Scientist: A lone phenylalanine sits among leucines and charged side chains at this site on the bacterial Protein YjdM C-terminal domain-containing protein.

The target's sequence is: MSDIVVKDSNGTVLVDGDSVTTVKDLKVKGTSETLKRGTLVKNIRLTGRAGEIECNTKKVKGLVLRTEFLKKA

The starting minibinder is: MKKMIREVFRNISKKVLKLAIKDLEKGKTDIPYEDGGNKVLSIQKLDGMMKLSLLEVDLETDDVFVYNVNFKDFSPKEARELILKIAKEVLKEL

Modelled complex:
Amino acid sequence: MSDIVVKDSNGTVLVDGDSVTTVKDLKVKGTSETLKRGTLVKNIRLTGRAGEIECNTKKVKGLVLRTEFLKKA
Amino acid sequence: MKKMIREVFRNISKKVLKLAIKDLEKGKTDIPYEDGGNKVLSIQKLDGMMKLSLLEVDLETDDVFVYNVNFKDFSPKEARELILKIAKEVLKEL
């Protein structure tokens, strides 16, 4: 039903399964993990909301990231 | 878990905290709350699990912090009740 279009920081459309890179260091609170600038995040999933994606990192499952800090790989 | 929920609510403005509480009491949890242009608080249900997240940009350092709480051992009802309880506790401290 949703026709939400999710775009990276450059306006590039993102879909389930895409890979992205971070454009800044993202410090994940409550963990020792920082997603340093340029970190590749594979196999993203759309949440149904514009401006965000869900992903898994080595230390965090189901992490929600804002797309203004992401670039399609 | 409860410590992270409190930290999230302590890191948003009193105005946004009050809005989140009001919306939670009405059963509305599906929108982001923007705060001061540098923070986004999100409460949402995704794949049957409640999630609480906060993105925070430190305006002095430009550091980006991501807070993420997944309520995987809670029903959506239980998670919403806990979120609301703690949000109200934090509001009383302010």

Colleague: That phenylalanine is target F69. All structures and binding changes here are computed predictions, not measurements.

Scientist: The starting design is our first reference. Binder V40 grazes target R66, L55 rests against target R66 and F69, and D62 forms a salt bridge with target K24. What do V40E, L55D and D62E do together?

Colleague: The mutant is predicted to bind far worse, with no reliable bound structure. A carboxylate beside target F69 may be costly to bury, but no single replacement can be blamed.

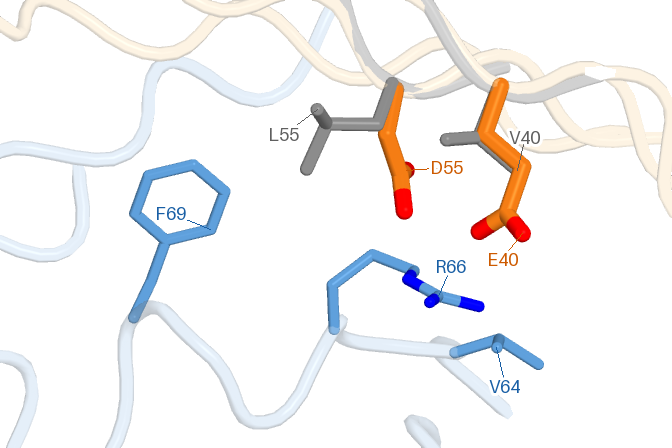
Binder L55D and V40E overlaid on the reference pose near target V64, R66 and F69, with old side chains gray, new ones orange and target residues blue. Throughout, dashed lines are the polar contacts of just the one model drawn; the text goes by what most predictions agree on, which may be fewer bonds.

Scientist: Binder L46, on strand 2, lies against target T47 and E54. What about L46K?

Colleague: Predicted binding is far worse. Lysine might seem suited to that glutamate, but no dependable pose emerges, so contacts cannot explain the loss.

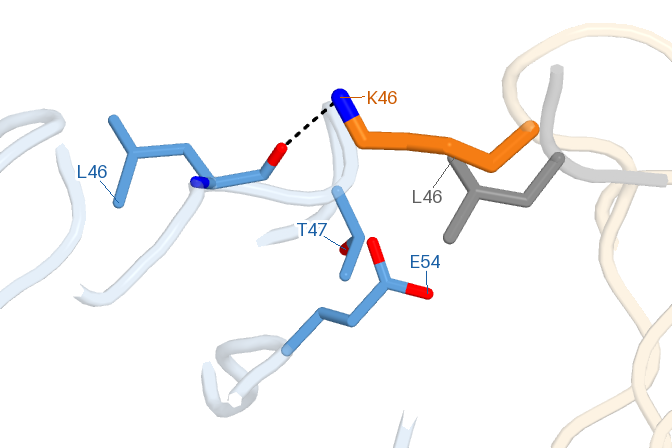
Binder L46K near target L46, T47 and E54.

Scientist: On strand 4, binder V64 touches target L26 and F69 and pairs its backbone with target K27. How does V64W fare?

Colleague: It is predicted to bind far worse, and its placement is uncertain. Tryptophan is probably too bulky to let the strands pair.

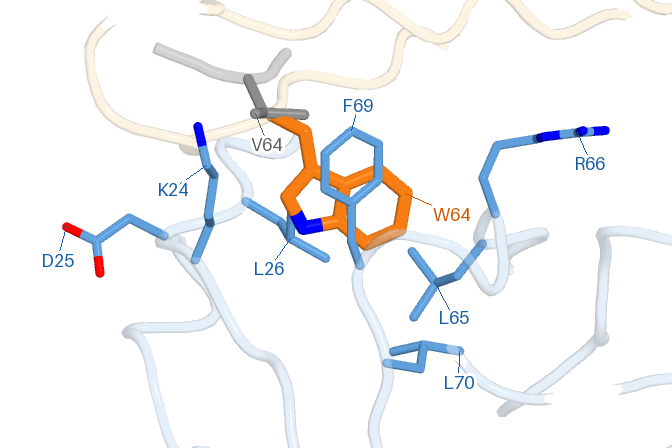
Binder V64W overlaid on the reference pose, with target K24, D25, L26, L65, R66, F69 and L70.

Scientist: And I31L, where binder strand 1 only brushes target R49?

Colleague: Binding is predicted to stay about the same. Leucine's contact is just as marginal, so the reference keeps isoleucine.

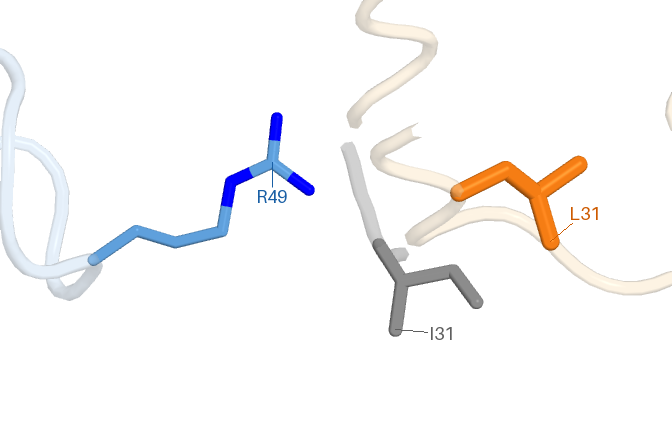
Binder I31L beside target R49.

Scientist: Binder F65, on strand 4, leans on target K27 and K29. What happens with F65I?

Colleague: This mutant is predicted to bind worse. Isoleucine retains target K29 but loses K27, perhaps because it covers less of the lysines' hydrocarbon stems.

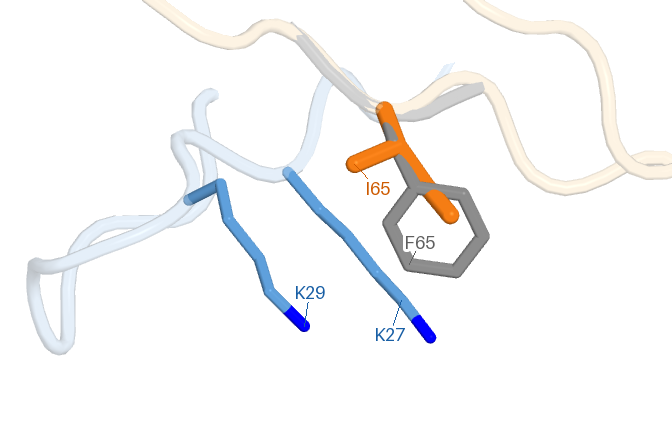
Binder F65I with target K27 and K29.

Scientist: Binder L59 sits in a loop without lasting target contact. Does L59K matter?

Colleague: Predicted binding hardly changes, and the reference stands. The lysine finds no steady partner either, while binder D62 loses its salt bridge to target K24.

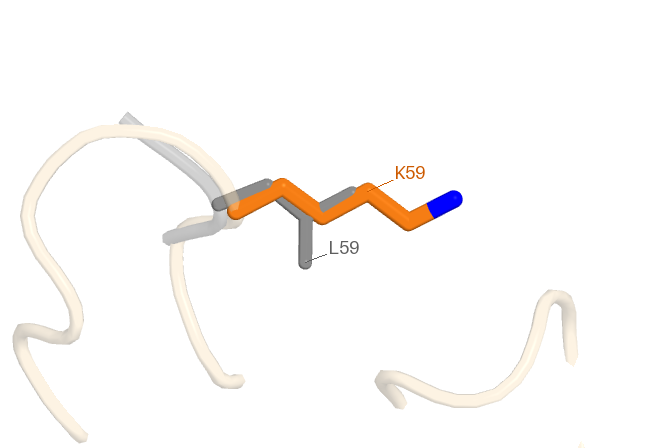
Binder L59K, with no target residue near enough to draw.

Scientist: Back at binder V64, against target L26 and F69, what does V64Y do?

Colleague: It is predicted to bind far worse, with no credible docking arrangement. As with tryptophan, the ring probably overfills a space suited to valine.

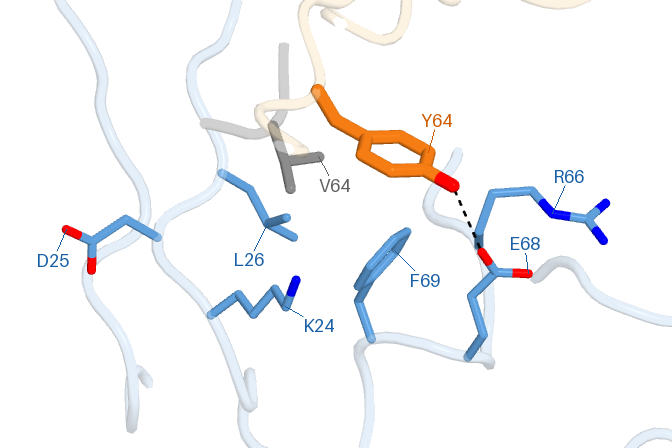
Binder V64Y amid target K24, D25, L26, R66, E68 and F69.

Scientist: Take V64N, Y67Q and N68L together. Besides that valine's contacts, binder Y67 touches target K29, and binder N68 touches target L63.

Colleague: Far worse binding is predicted, and the complex is uncertain. Polar asparagine may suit the valine's hydrophobic niche poorly, though either other replacement could contribute.

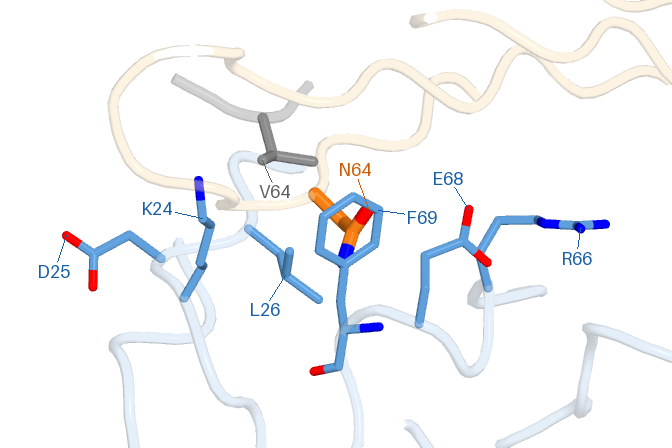
Binder V64N overlaid on the reference pose, with target K24, D25, L26, R66, E68 and F69.

Scientist: What about D62W, replacing the binder aspartate paired with target K24?

Colleague: That is predicted to bind far worse, without a trustworthy pose. The salt bridge disappears harmlessly in the L59K mutant, so tryptophan's bulk may matter more than the lost charge.

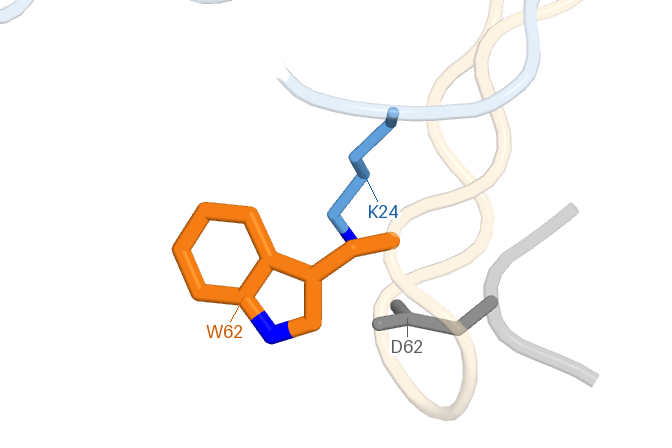
Binder D62W overlaid on the reference pose near target K24.

Scientist: Now consider P32F, V40F and F65D. Binder P32 skims target R49, V40 skims target R66, and F65 covers target K27 and K29.

Colleague: The mutant is predicted to bind better and becomes the reference. Binder F32 lies against target R49 and R66, F40 against R66, and D65 against K29. Binder L55 also gains target L65, and binder V57 gains target F69. Some contacts go, including binder E7's salt bridge to target K29 and binder I43's backbone hydrogen bond to target R49. Aromatic rings against flat arginine groups plausibly compensate, but no replacement is isolated.

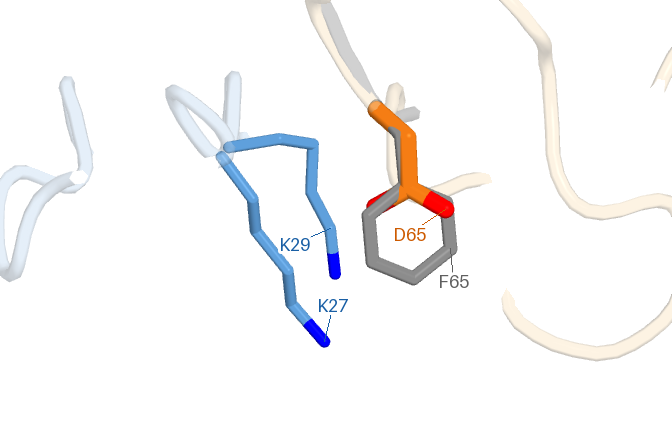
Binder F65D beside target K27 and K29.

Scientist: In this reference, binder N68 touches target L63 and hydrogen-bonds to the backbone of target G62 and V64. What does N68Q bring?

Colleague: Better predicted binding, so it is carried forward. Glutamine gives up the bond to target G62, keeps that to V64, and nestles against both L63 and V64. Binder F40 also reaches target E68 and F69. The longer side chain may add packing while still satisfying the backbone.

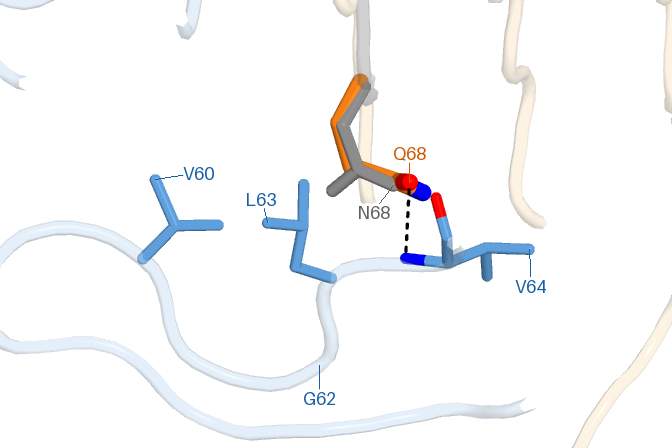
Binder N68Q with target V60, G62, L63 and V64.

Scientist: Binder L55, on strand 3, now contacts target L65, R66 and F69. How about L55Q?

Colleague: It is predicted to bind better and joins the reference. Glutamine preserves those contacts and adds hydrogen bonds to the backbone of target V64 and R66, which probably repay the cost of burying an amide. Binder D65 also gains a salt bridge with target K29.

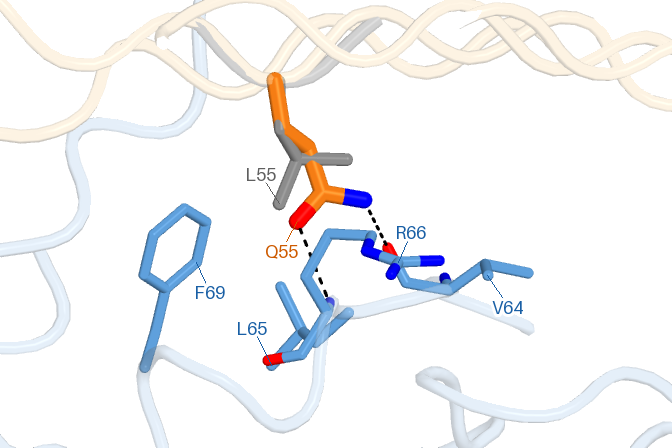
Binder L55Q with target V64, L65, R66 and F69.

Scientist: Binder V64 now touches target K24, L26 and F69, pairing its backbone with target D25 and K27. What does V64P do?

Colleague: The mutant is predicted to bind far worse. Proline keeps the packing and the bond to target K27, but loses the bond to D25. Its missing amide hydrogen likely weakens the strand pairing.

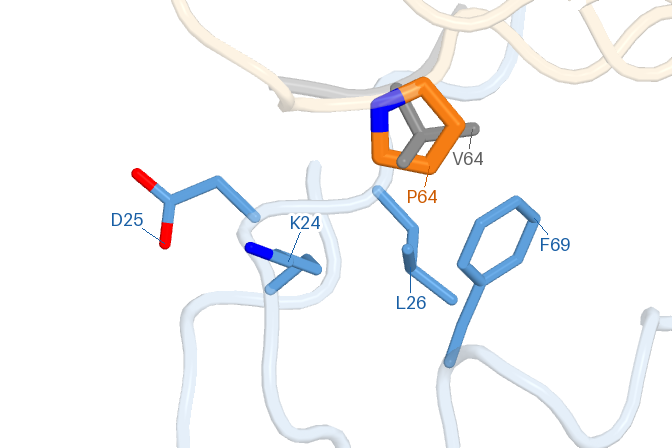
Binder V64P near target K24, D25, L26 and F69.

Scientist: Binder V66 pairs with the backbone of target K27 and K29 and touches target L65. And V66R?

Colleague: Predicted binding is far worse, with no convincing bound arrangement. A long, charged side chain probably fits badly against that leucine.

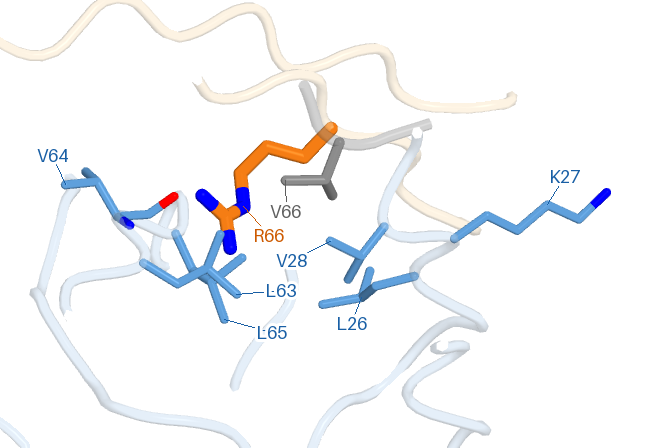
Binder V66R overlaid on the reference pose, with target L26, K27, V28, L63, V64 and L65.

Scientist: On strand 3, binder K51 makes a salt bridge with target E54 and a hydrogen bond to target G62's backbone. What follows from K51H?

Colleague: It is predicted to bind worse. Histidine scarcely reaches either partner, presumably because it is shorter and mostly uncharged.

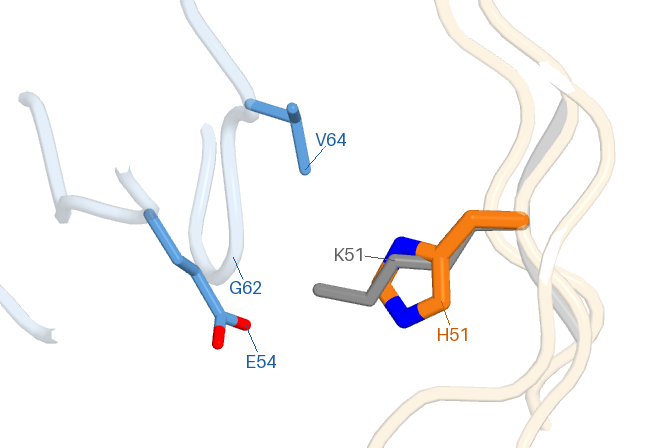
Binder K51H with target E54, G62 and V64.

Scientist: Binder D63 lies against target K27 in a salt bridge, close to the like-charged target D25. What about D63E?

Colleague: The prediction is essentially unchanged, so aspartate stays. Glutamate keeps both the attraction and the repulsion, which may explain the tie, although binder D65 loses its bridge to target K29.

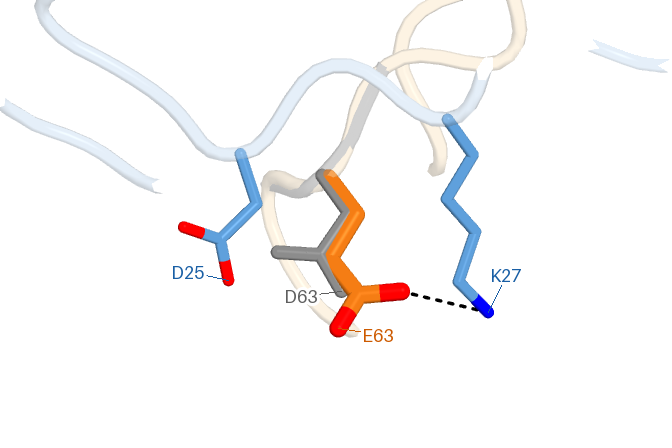
Binder D63E near target D25 and K27.

Scientist: Binder S42, on strand 2, hydrogen-bonds to target R49. How does S42K compare?

Colleague: It is predicted to bind about equally well and is not kept. Lysine gains a salt bridge with target E52 but sits near the positive R49, which loses its packing with binder F32 and Q44. These effects may cancel.

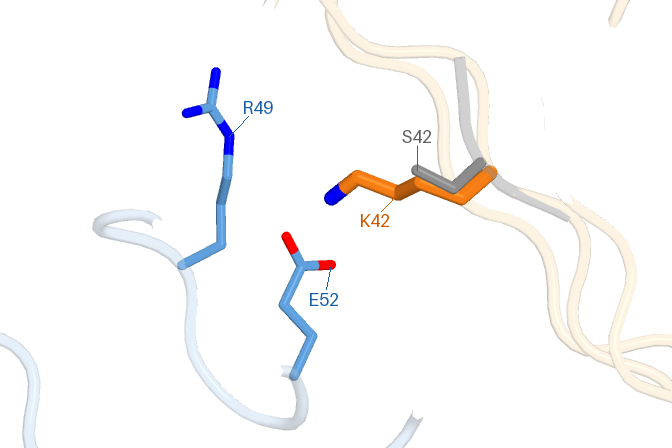
Binder S42K with target R49 and E52.

Scientist: Which design comes out best overall?

Colleague: The one carrying P32F, V40F, L55Q, F65D and N68Q, which is predicted to bind far better than the start, with a confidently modelled interface.

Its sequence is: MKKMIREVFRNISKKVLKLAIKDLEKGKTDIFYEDGGNKFLSIQKLDGMMKLSLQEVDLETDDVDVYQVNFKDFSPKEARELILKIAKEVLKEL

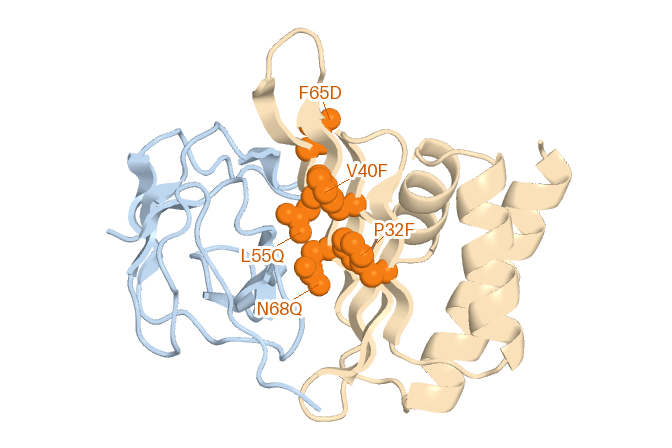
The final complex, with the target pale blue, the binder pale orange and side chains that differ from the start as orange spheres.

Scientist: So what does this target want from a binder?

Colleague: The predictions favor a strand paired with the target backbone from D25 to K29, with compact hydrophobic valines at binder positions 64 and 66 against target L26, F69 and L65. They favor glutamines at binder 55 and 68, which pack while bonding to the target backbone, and lysine at binder 51 to reach target E54. Phenylalanines at binder 32 and 40 against the target arginines, with aspartate at 65 beside target K29, are supported only as a set.

On the binder, they also favor keeping L46 and D62, and avoiding large rings or proline at 64, arginine at 66, lysine at 46, tryptophan at 62, histidine at 51 and isoleucine at 65.